# Interface mutations in a minibinder designed against a bacterial DUF3574 protein

The target was a bacterial DUF3574 domain-containing protein.

Target sequence: MAYDHRWRTIWLIALAWGLASTAQVGAVTVPAAPASSDAAHPQATRNWVESRLYFGLGRLESSGLAARERQWQEFLDHVVTPRFPAGLSVQDVYGQWQGPEQPRPIRLRSKVLIIDYPDTPANRGRIEQIRLLWKAKTGDRSVLRVTVPADVSF

Starting minibinder sequence: GKKEKARRLRAKIDELADVFFENANGLEYEIELFIMLAKLAIDIVLKGGSREEVERVIRAIKTMETPSPNIKKLDKKILEILEELLA

Modelled complex:
């Protein structure tokens, strides 16, 4: 059977950089930083980032929007959550723009996926996997990503 | 040229998919994700996309988890095909 809810999220706890040495006491750093009281929500979050990913679902008035909303929910459940099970937020937004040859503005439904996570190559890779898997599934040209340093606290 | 090679390599990916899905042993989900990304790389070439776009897909494939020897084998075969795509 598929391995599903034993993801590596238990390993969200940053490695406690523990120095077991108490010899040579002087002005030394205390022993290893305490582990988080909640592995998914560690007490200390060093070197975290927030990524915002923008997914287009099409025109707001489109008859196909409901199918794209279901496709989005399935994508969240099967691609995104397994990569970031500790938590994510989704905003429903719409954008509006008018090209020079358009008689009226076009309104587009979008989803903004917001994830805060330790900035590691593995997690950055998971973000890129999410972006590319959406493109593979839907044919969309791009998934805008904005990533900034984040002071995260639980 | 490049598009003819891409079509031939897409057929190889389809054949690879058939083999691995037949013996998936509960890993159908993982196989599907690898195949989807491999086909995305091929489709970029077929639509006249850049080498850089293909290389981004290859890098993403390299970061994916390979939870079993069977998935590690699939990963290796896909990367070999995609190296030929870029050759």
């Amino acid at each position: 059977m598929a391995y599903d809810h034993r993801w590596r999220t238990i390993w969200l706890i940053a490695l406690a950089w523990g120095l077991a040495s108490t010899a040579q006491v002087g002005a030394v750093t205390v022993p290893a930083a305490p582990a988080s009281s909640d592995a998914a929500h560690p007490q200390a979050t060093r070197n975290w980032v927030e990524s915002r990913l923008y997914f287009g679902l099409g025109r707001l008035e489109s008859s196909g929007l409901a199918a794209r909303e279901r496709q989005w929910q399935e994508f969240l459940d099967h691609v995104v959550t397994p990569r970031f099970p500790a938590g994510l937020s989704v905003q429903d937004v719409y954008g509006q723009w008018q090209g020079p040859e358009q008689p009226r503005p076009i309104r587009l439904r979008s989803k903004v996926l917001i994830i805060d996570y330790p900035d590691t190559p593995a997690n950055r890779g998971r973000i890129e996997q999410i972006r590319l898997l959406w493109k593979a599934k839907t044919g969309d040209r791009s998934v805008l990503r904005v990533t900034v340093p984040a002071d995260v606290s639980f | 040229g490049k598009k003819e090679k891409a079509r031939r390599l897409r057929a190889k990916i389809d054949e690879l998919a058939d083999v691995f899905f037949e013996n998936a042993n509960g890993l159908e989900y993982e196989i599907e994700l690898f195949i989807m990304l491999a086909k995305l790389a091929i489709d970029i070439v077929l639509k006249g996309g850049s080498r850089e776009e293909v290389e981004r897909v290859i890098r993403a494939i390299k970061t994916m988890e390979t939870p079993s020897p069977n998935i590690k084998k699939l990963d290796k075969k896909i990367l070999e095909i995609l190296e030929e795509l870029l050759a």

All structures and outcomes described here were computed, and none was measured.

## 1. L37V+L40K

In binder helix 2, Leu37 lay against target Leu132 and Leu133, and Leu40 against target Leu132 and Ala136. Applied to the starting sequence, which served as the working design, L37V+L40K was predicted to disfavor binding strongly and was discarded.

In a shifted pose, Val37 kept only Leu132, and Lys40 only Ala136. Shortening one leucine and replacing the other with a charge probably left this hydrophobic patch poorly covered, although the effects were not separated.

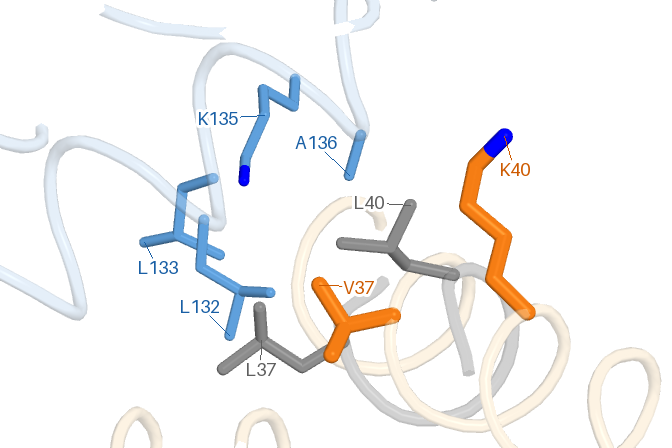
L37V+L40K, with old side chains in gray, new ones in orange, and target Leu132, Leu133, Lys135 and Ala136 in blue. Only one of the repeated predictions is pictured each time, with dashes for its possible hydrogen bonds; the text counts only contacts that most of the models share.

## 2. L37M+R56M

Binder Leu37 contacted target Leu132 and Leu133, while Arg56, in helix 3, only grazed Leu132. With L37M+R56M, predicted binding deteriorated sharply versus the working design, which was kept. No reliable pose emerged, so contacts could not explain the loss.

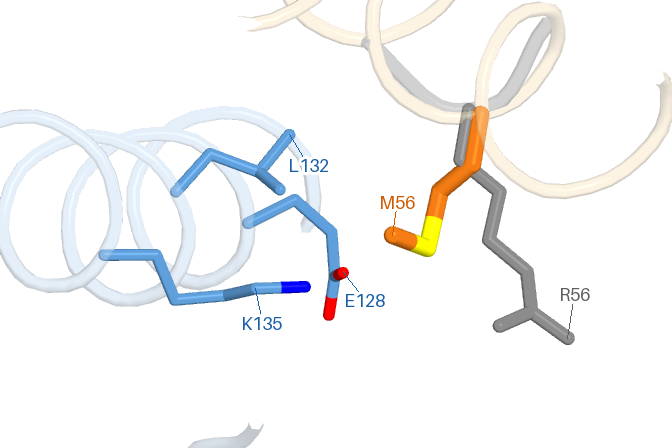
R56M laid onto the earlier pose, near target Glu128, Leu132 and Lys135.

## 3. M36F

Met36, in binder helix 2, rested on target Leu133, Ala136 and Lys137. The predicted change in binding for M36F was a large decrease, and the candidate was dropped. The binder could not be placed with confidence. A bulky, rigid ring may not fit where the flexible methionine had met the target helix.

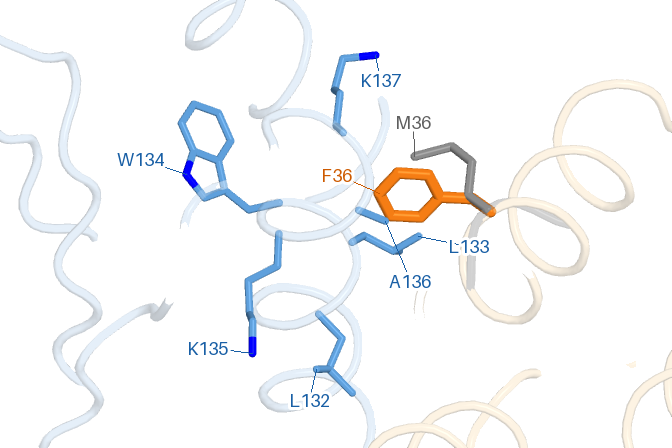
M36F laid onto the earlier pose, beside target residues Leu132 through Lys137.

## 4. L33F+R56N

Leu33, in binder helix 2, touched target Leu133, and binder Arg56 brushed target Leu132. Applied to the working design, L33F+R56N was predicted to disfavor binding heavily and was not retained. The pose was too uncertain to assign contacts. Crowding by the ring was plausible, but neither mutation was tested alone.

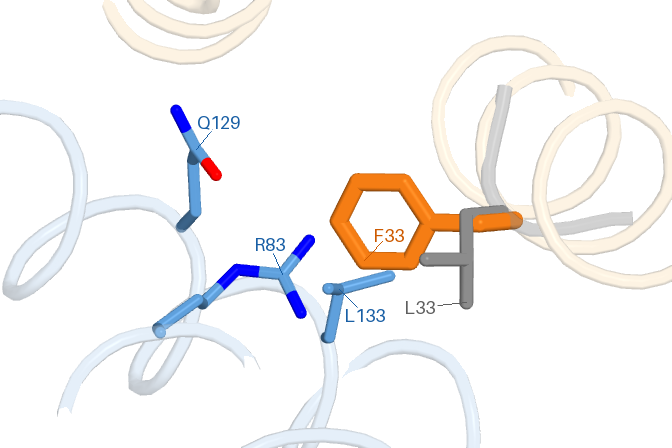
L33F laid onto the earlier pose, with target Arg83, Gln129 and Leu133.

## 5. Y29H

Tyr29, in binder helix 2, leaned against target His78. With Y29H, predicted binding improved greatly, and this candidate became the working design.

His29 preserved the contact and added a hydrogen bond to the backbone of His78. The smaller imidazole probably placed a polar atom within reach of the backbone while still offering a flat face for packing.

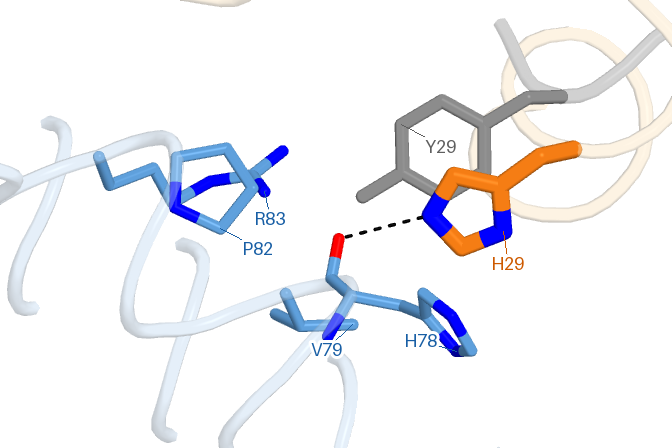
Y29H with target His78, Val79, Pro82 and Arg83.

## 6. L33E+M36L

Binder Leu33 and Met36 both contacted target Leu133, and Met36 also reached Ala136 and Lys137. The predicted change in binding for L33E+M36L was an increase, and both mutations joined Y29H in the working design.

Glu33 formed a salt bridge with target Arg83 while still touching Leu133. Leu36 retained Leu133 and Lys137, and binder Glu32 gained a salt bridge to Lys137. Glutamate likely suited this boundary because its methylenes can pack against a leucine while its carboxylate meets an arginine. The gain, however, could be credited only to the pair.

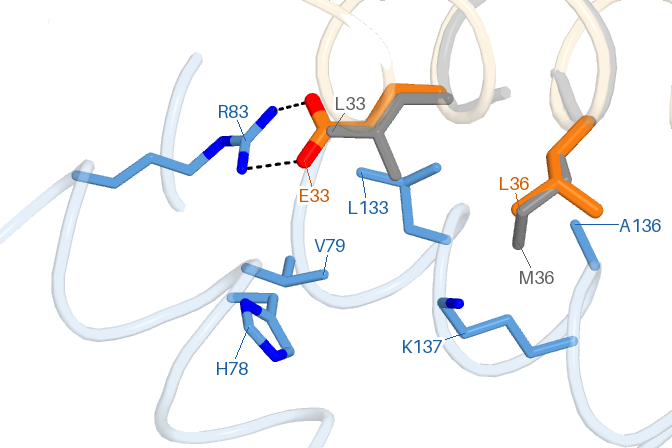
L33E+M36L with target His78, Val79, Arg83, Leu133, Ala136 and Lys137.

## 7. R56T

Binder Arg56 now formed a salt bridge with target Glu128 but lay near the like charges of target Arg131 and Lys135. Applied to the working design, R56T was predicted to be roughly binding-neutral and was not adopted.

The pose moved, and Thr56 made only glancing contact with target Leu132. Relief from repulsion may have offset the lost attraction.

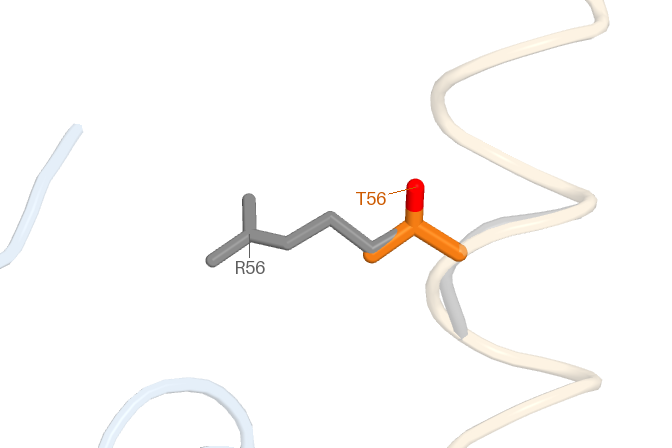
R56T, with the old binder laid onto the new pose.

## 8. L36D+T63S

Binder Leu36 contacted target Leu133 and Lys137. In helix 3, Thr63 touched target Gly125 and made hydrogen bonds, including a backbone bond, to target Gln129. With L36D+T63S, predicted binding held about steady versus the working design, which stayed unchanged.

Asp36 exchanged packing for a salt bridge with Lys137, possibly an even trade. Ser63 lost Gly125 but kept the bonds to Gln129, consistent with its retained hydroxyl.

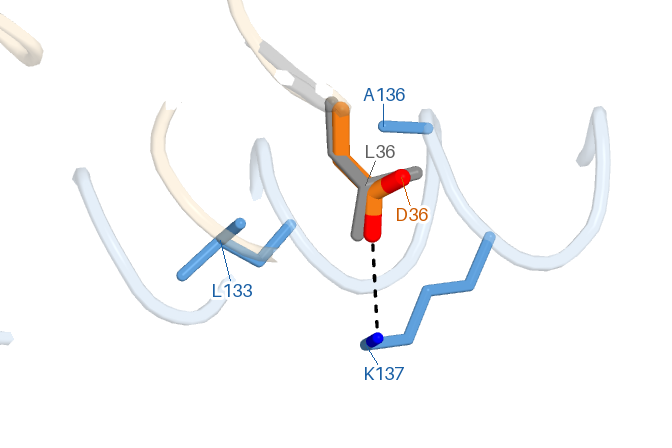
L36D with target Leu133, Ala136 and Lys137.

## 9. R56N+M64S

Binder Arg56 paired with target Glu128, and the binder loop residue Met64 lay against target Gln129. The predicted change in binding for R56N+M64S was a large decrease, and the pair was discarded.

Asn56 scarcely reached target Leu132, and Ser64 hydrogen-bonded to Gln129. In the altered pose, binder Thr63 lost its bonds to Gln129, and binder Glu32 its bridge to target Lys137. Because R56T had been tolerated, loss of the methionine was the likelier cause, though it was not isolated.

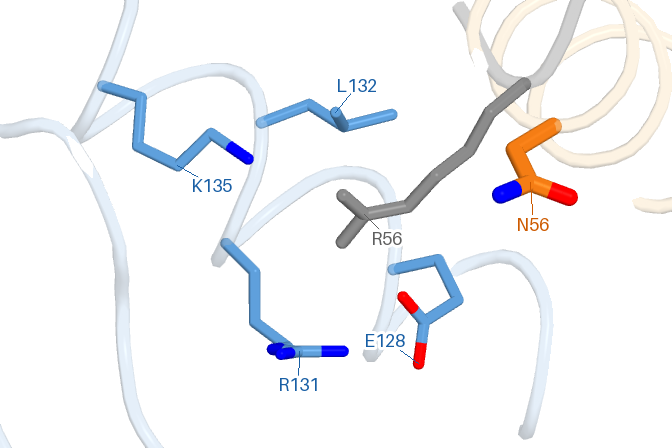
R56N with target Glu128, Arg131, Leu132 and Lys135.

## 10. L40E+V57A

Binder Leu40 covered target Leu132 and Ala136, while Val57 met Leu132 from helix 3. Applied to the working design, L40E+V57A was predicted to disfavor binding strongly and was rejected.

Glu40 lay against target Leu132, Lys135 and Ala136, but Ala57 hardly touched Leu132. The binder shifted, gaining contacts with target Glu128 and Gln129 but losing the backbone hydrogen bond of its own Thr63. A charge beside Leu132, combined with thinner hydrophobic cover, probably outweighed the gains.

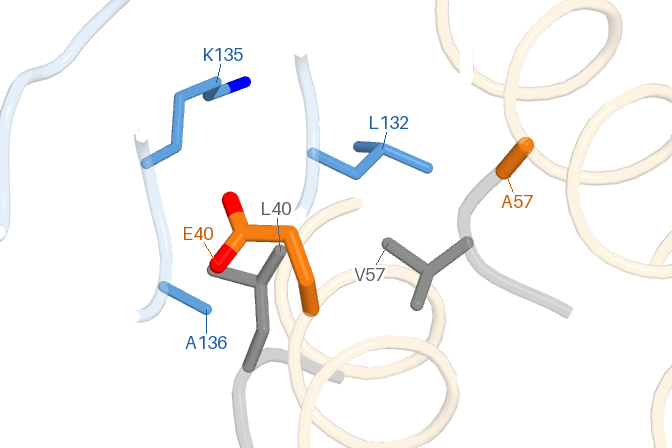
L40E+V57A with target Leu132, Lys135 and Ala136.

## 11. E33T

Binder Glu33 bridged to target Arg83 and touched target Leu133. With E33T, predicted binding deteriorated sharply versus the working design, so glutamate stayed.

Thr33 still contacted Leu133 and hydrogen-bonded to target Arg83 and Gln129. However, the pose changed: binder His29 no longer packed against target His78, and binder Glu32 and Leu36 lost target Lys137. A short, neutral side chain apparently could not replace the salt bridge in holding helix 2 in position.

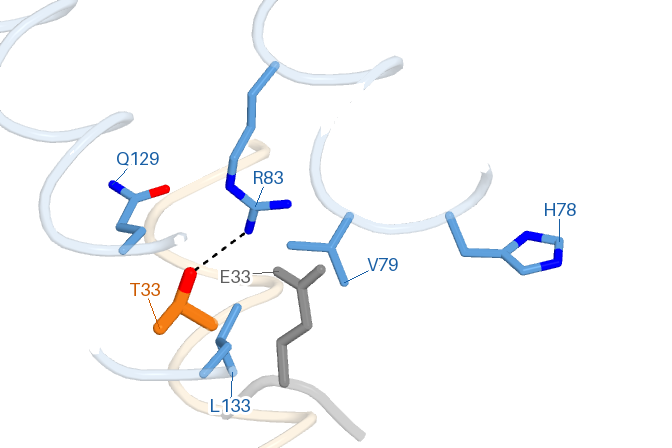
E33T with target His78, Val79, Arg83, Gln129 and Leu133.

## 12. R56E+T63S

Binder Arg56 sat among target Glu128, Arg131 and Lys135, and binder Thr63 engaged target Gly125 and Gln129. The predicted change in binding for R56E+T63S was essentially none, and the working design was kept.

In a shifted pose, Glu56 rested on target Leu132 near the like charge of Glu128. Ser63 again kept only the Gln129 bonds. The mixed charges around position 56 may explain why neither sign was clearly preferred.

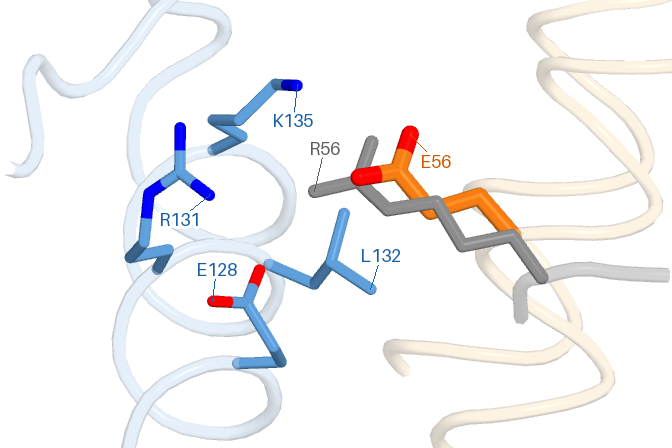
R56E with target Glu128, Arg131, Leu132 and Lys135.

## 13. T63Q

Binder Thr63 touched target Gly125 and hydrogen-bonded to target Gln129. Applied to the working design, T63Q was predicted to be about neutral for binding and was not carried forward. Gln63 retained only the backbone hydrogen bond to Gln129, suggesting that threonine's other contacts contributed little.

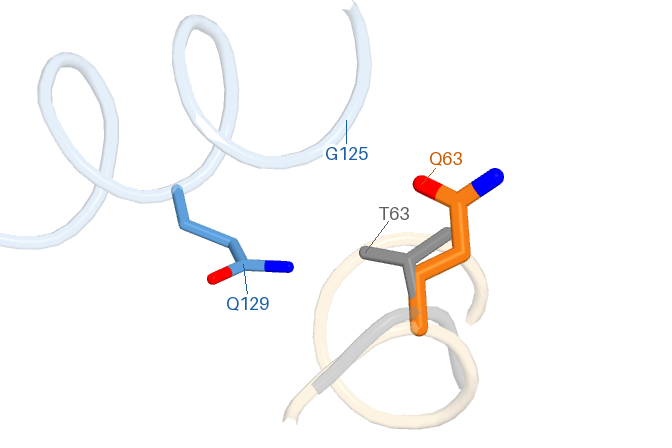
T63Q with target Gly125 and Gln129.

## 14. L40I

Binder Leu40 lay across target Leu132 and Ala136. With L40I, predicted binding deteriorated versus the working design, and leucine was retained.

Ile40 touched the same residues in a shifted pose, so the contacts alone did not explain the decline. Branching closer to the backbone may have fitted the surface less well.

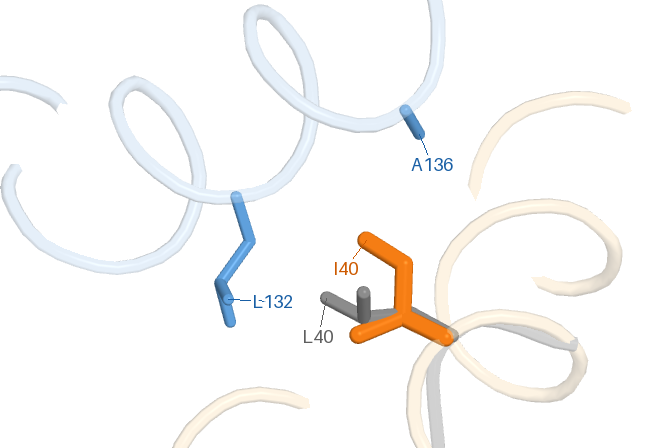
L40I near target Leu132 and Ala136, with the old binder laid onto the new pose.

## 15. E32M+E33D

In binder helix 2, Glu32 paired with target Lys137, while Glu33 engaged target Arg83 and Leu133. The predicted change in binding for E32M+E33D was negligible, and the pair was not adopted.

Met32 made no consistent target contact, whereas Asp33 preserved both interactions of Glu33. Charge therefore seemed more important than length at position 33, and the bridge from position 32 appeared dispensable.

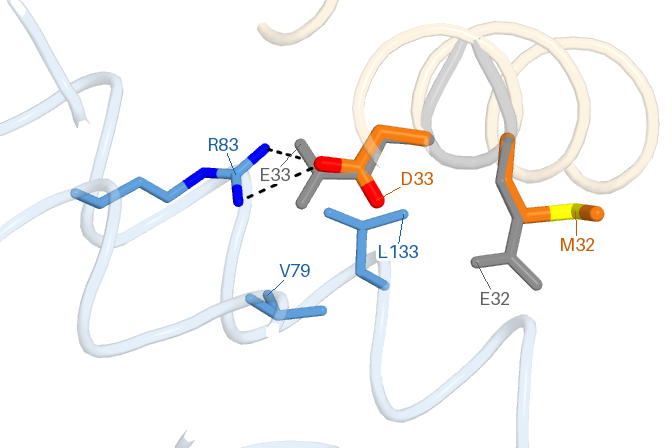
E32M+E33D near target Val79, Arg83 and Leu133, with the old binder laid onto the new pose.

## The final design and what the predictions favored

The best design overall was candidate 6, carrying Y29H+L33E+M36L. Its interface was modelled with confidence, and its predicted binding was far better than that of the starting design.

Final sequence: GKKEKARRLRAKIDELADVFFENANGLEHEIEEFILLAKLAIDIVLKGGSREEVERVIRAIKTMETPSPNIKKLDKKILEILEELLA

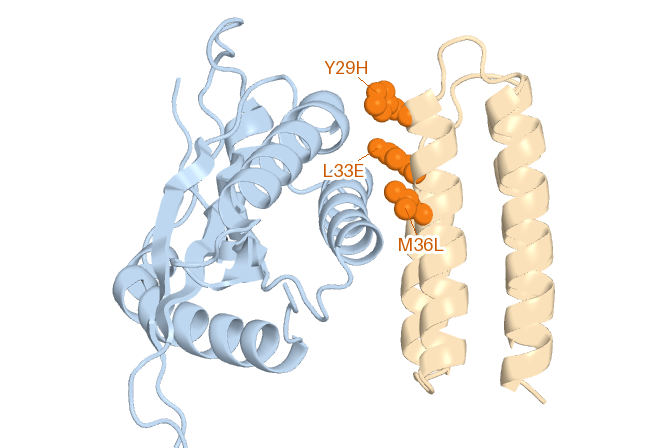
The final complex, with the target in pale blue, the binder in pale orange, and side chains that differ from the start as orange spheres.

The predictions favored aliphatic cover over target Leu132, Leu133 and Ala136, supplied by binder Leu36, Leu37, Leu40 and Val57. Around this patch, they favored histidine at binder position 29 against target His78, an acidic residue at 33 facing target Arg83, and a backbone hydrogen bond between position 63 and target Gln129. Binder positions 32, 56 and 63 tolerated some variety, and position 36 also accepted aspartate within reach of target Lys137.

Single mutations argued against phenylalanine at binder position 36, threonine at 33 and even isoleucine at 40. With less certainty, because the mutations came in pairs, the predictions also disfavored phenylalanine at 33, a charge at 40, replacing Leu37, and shortening Val57 or Met64.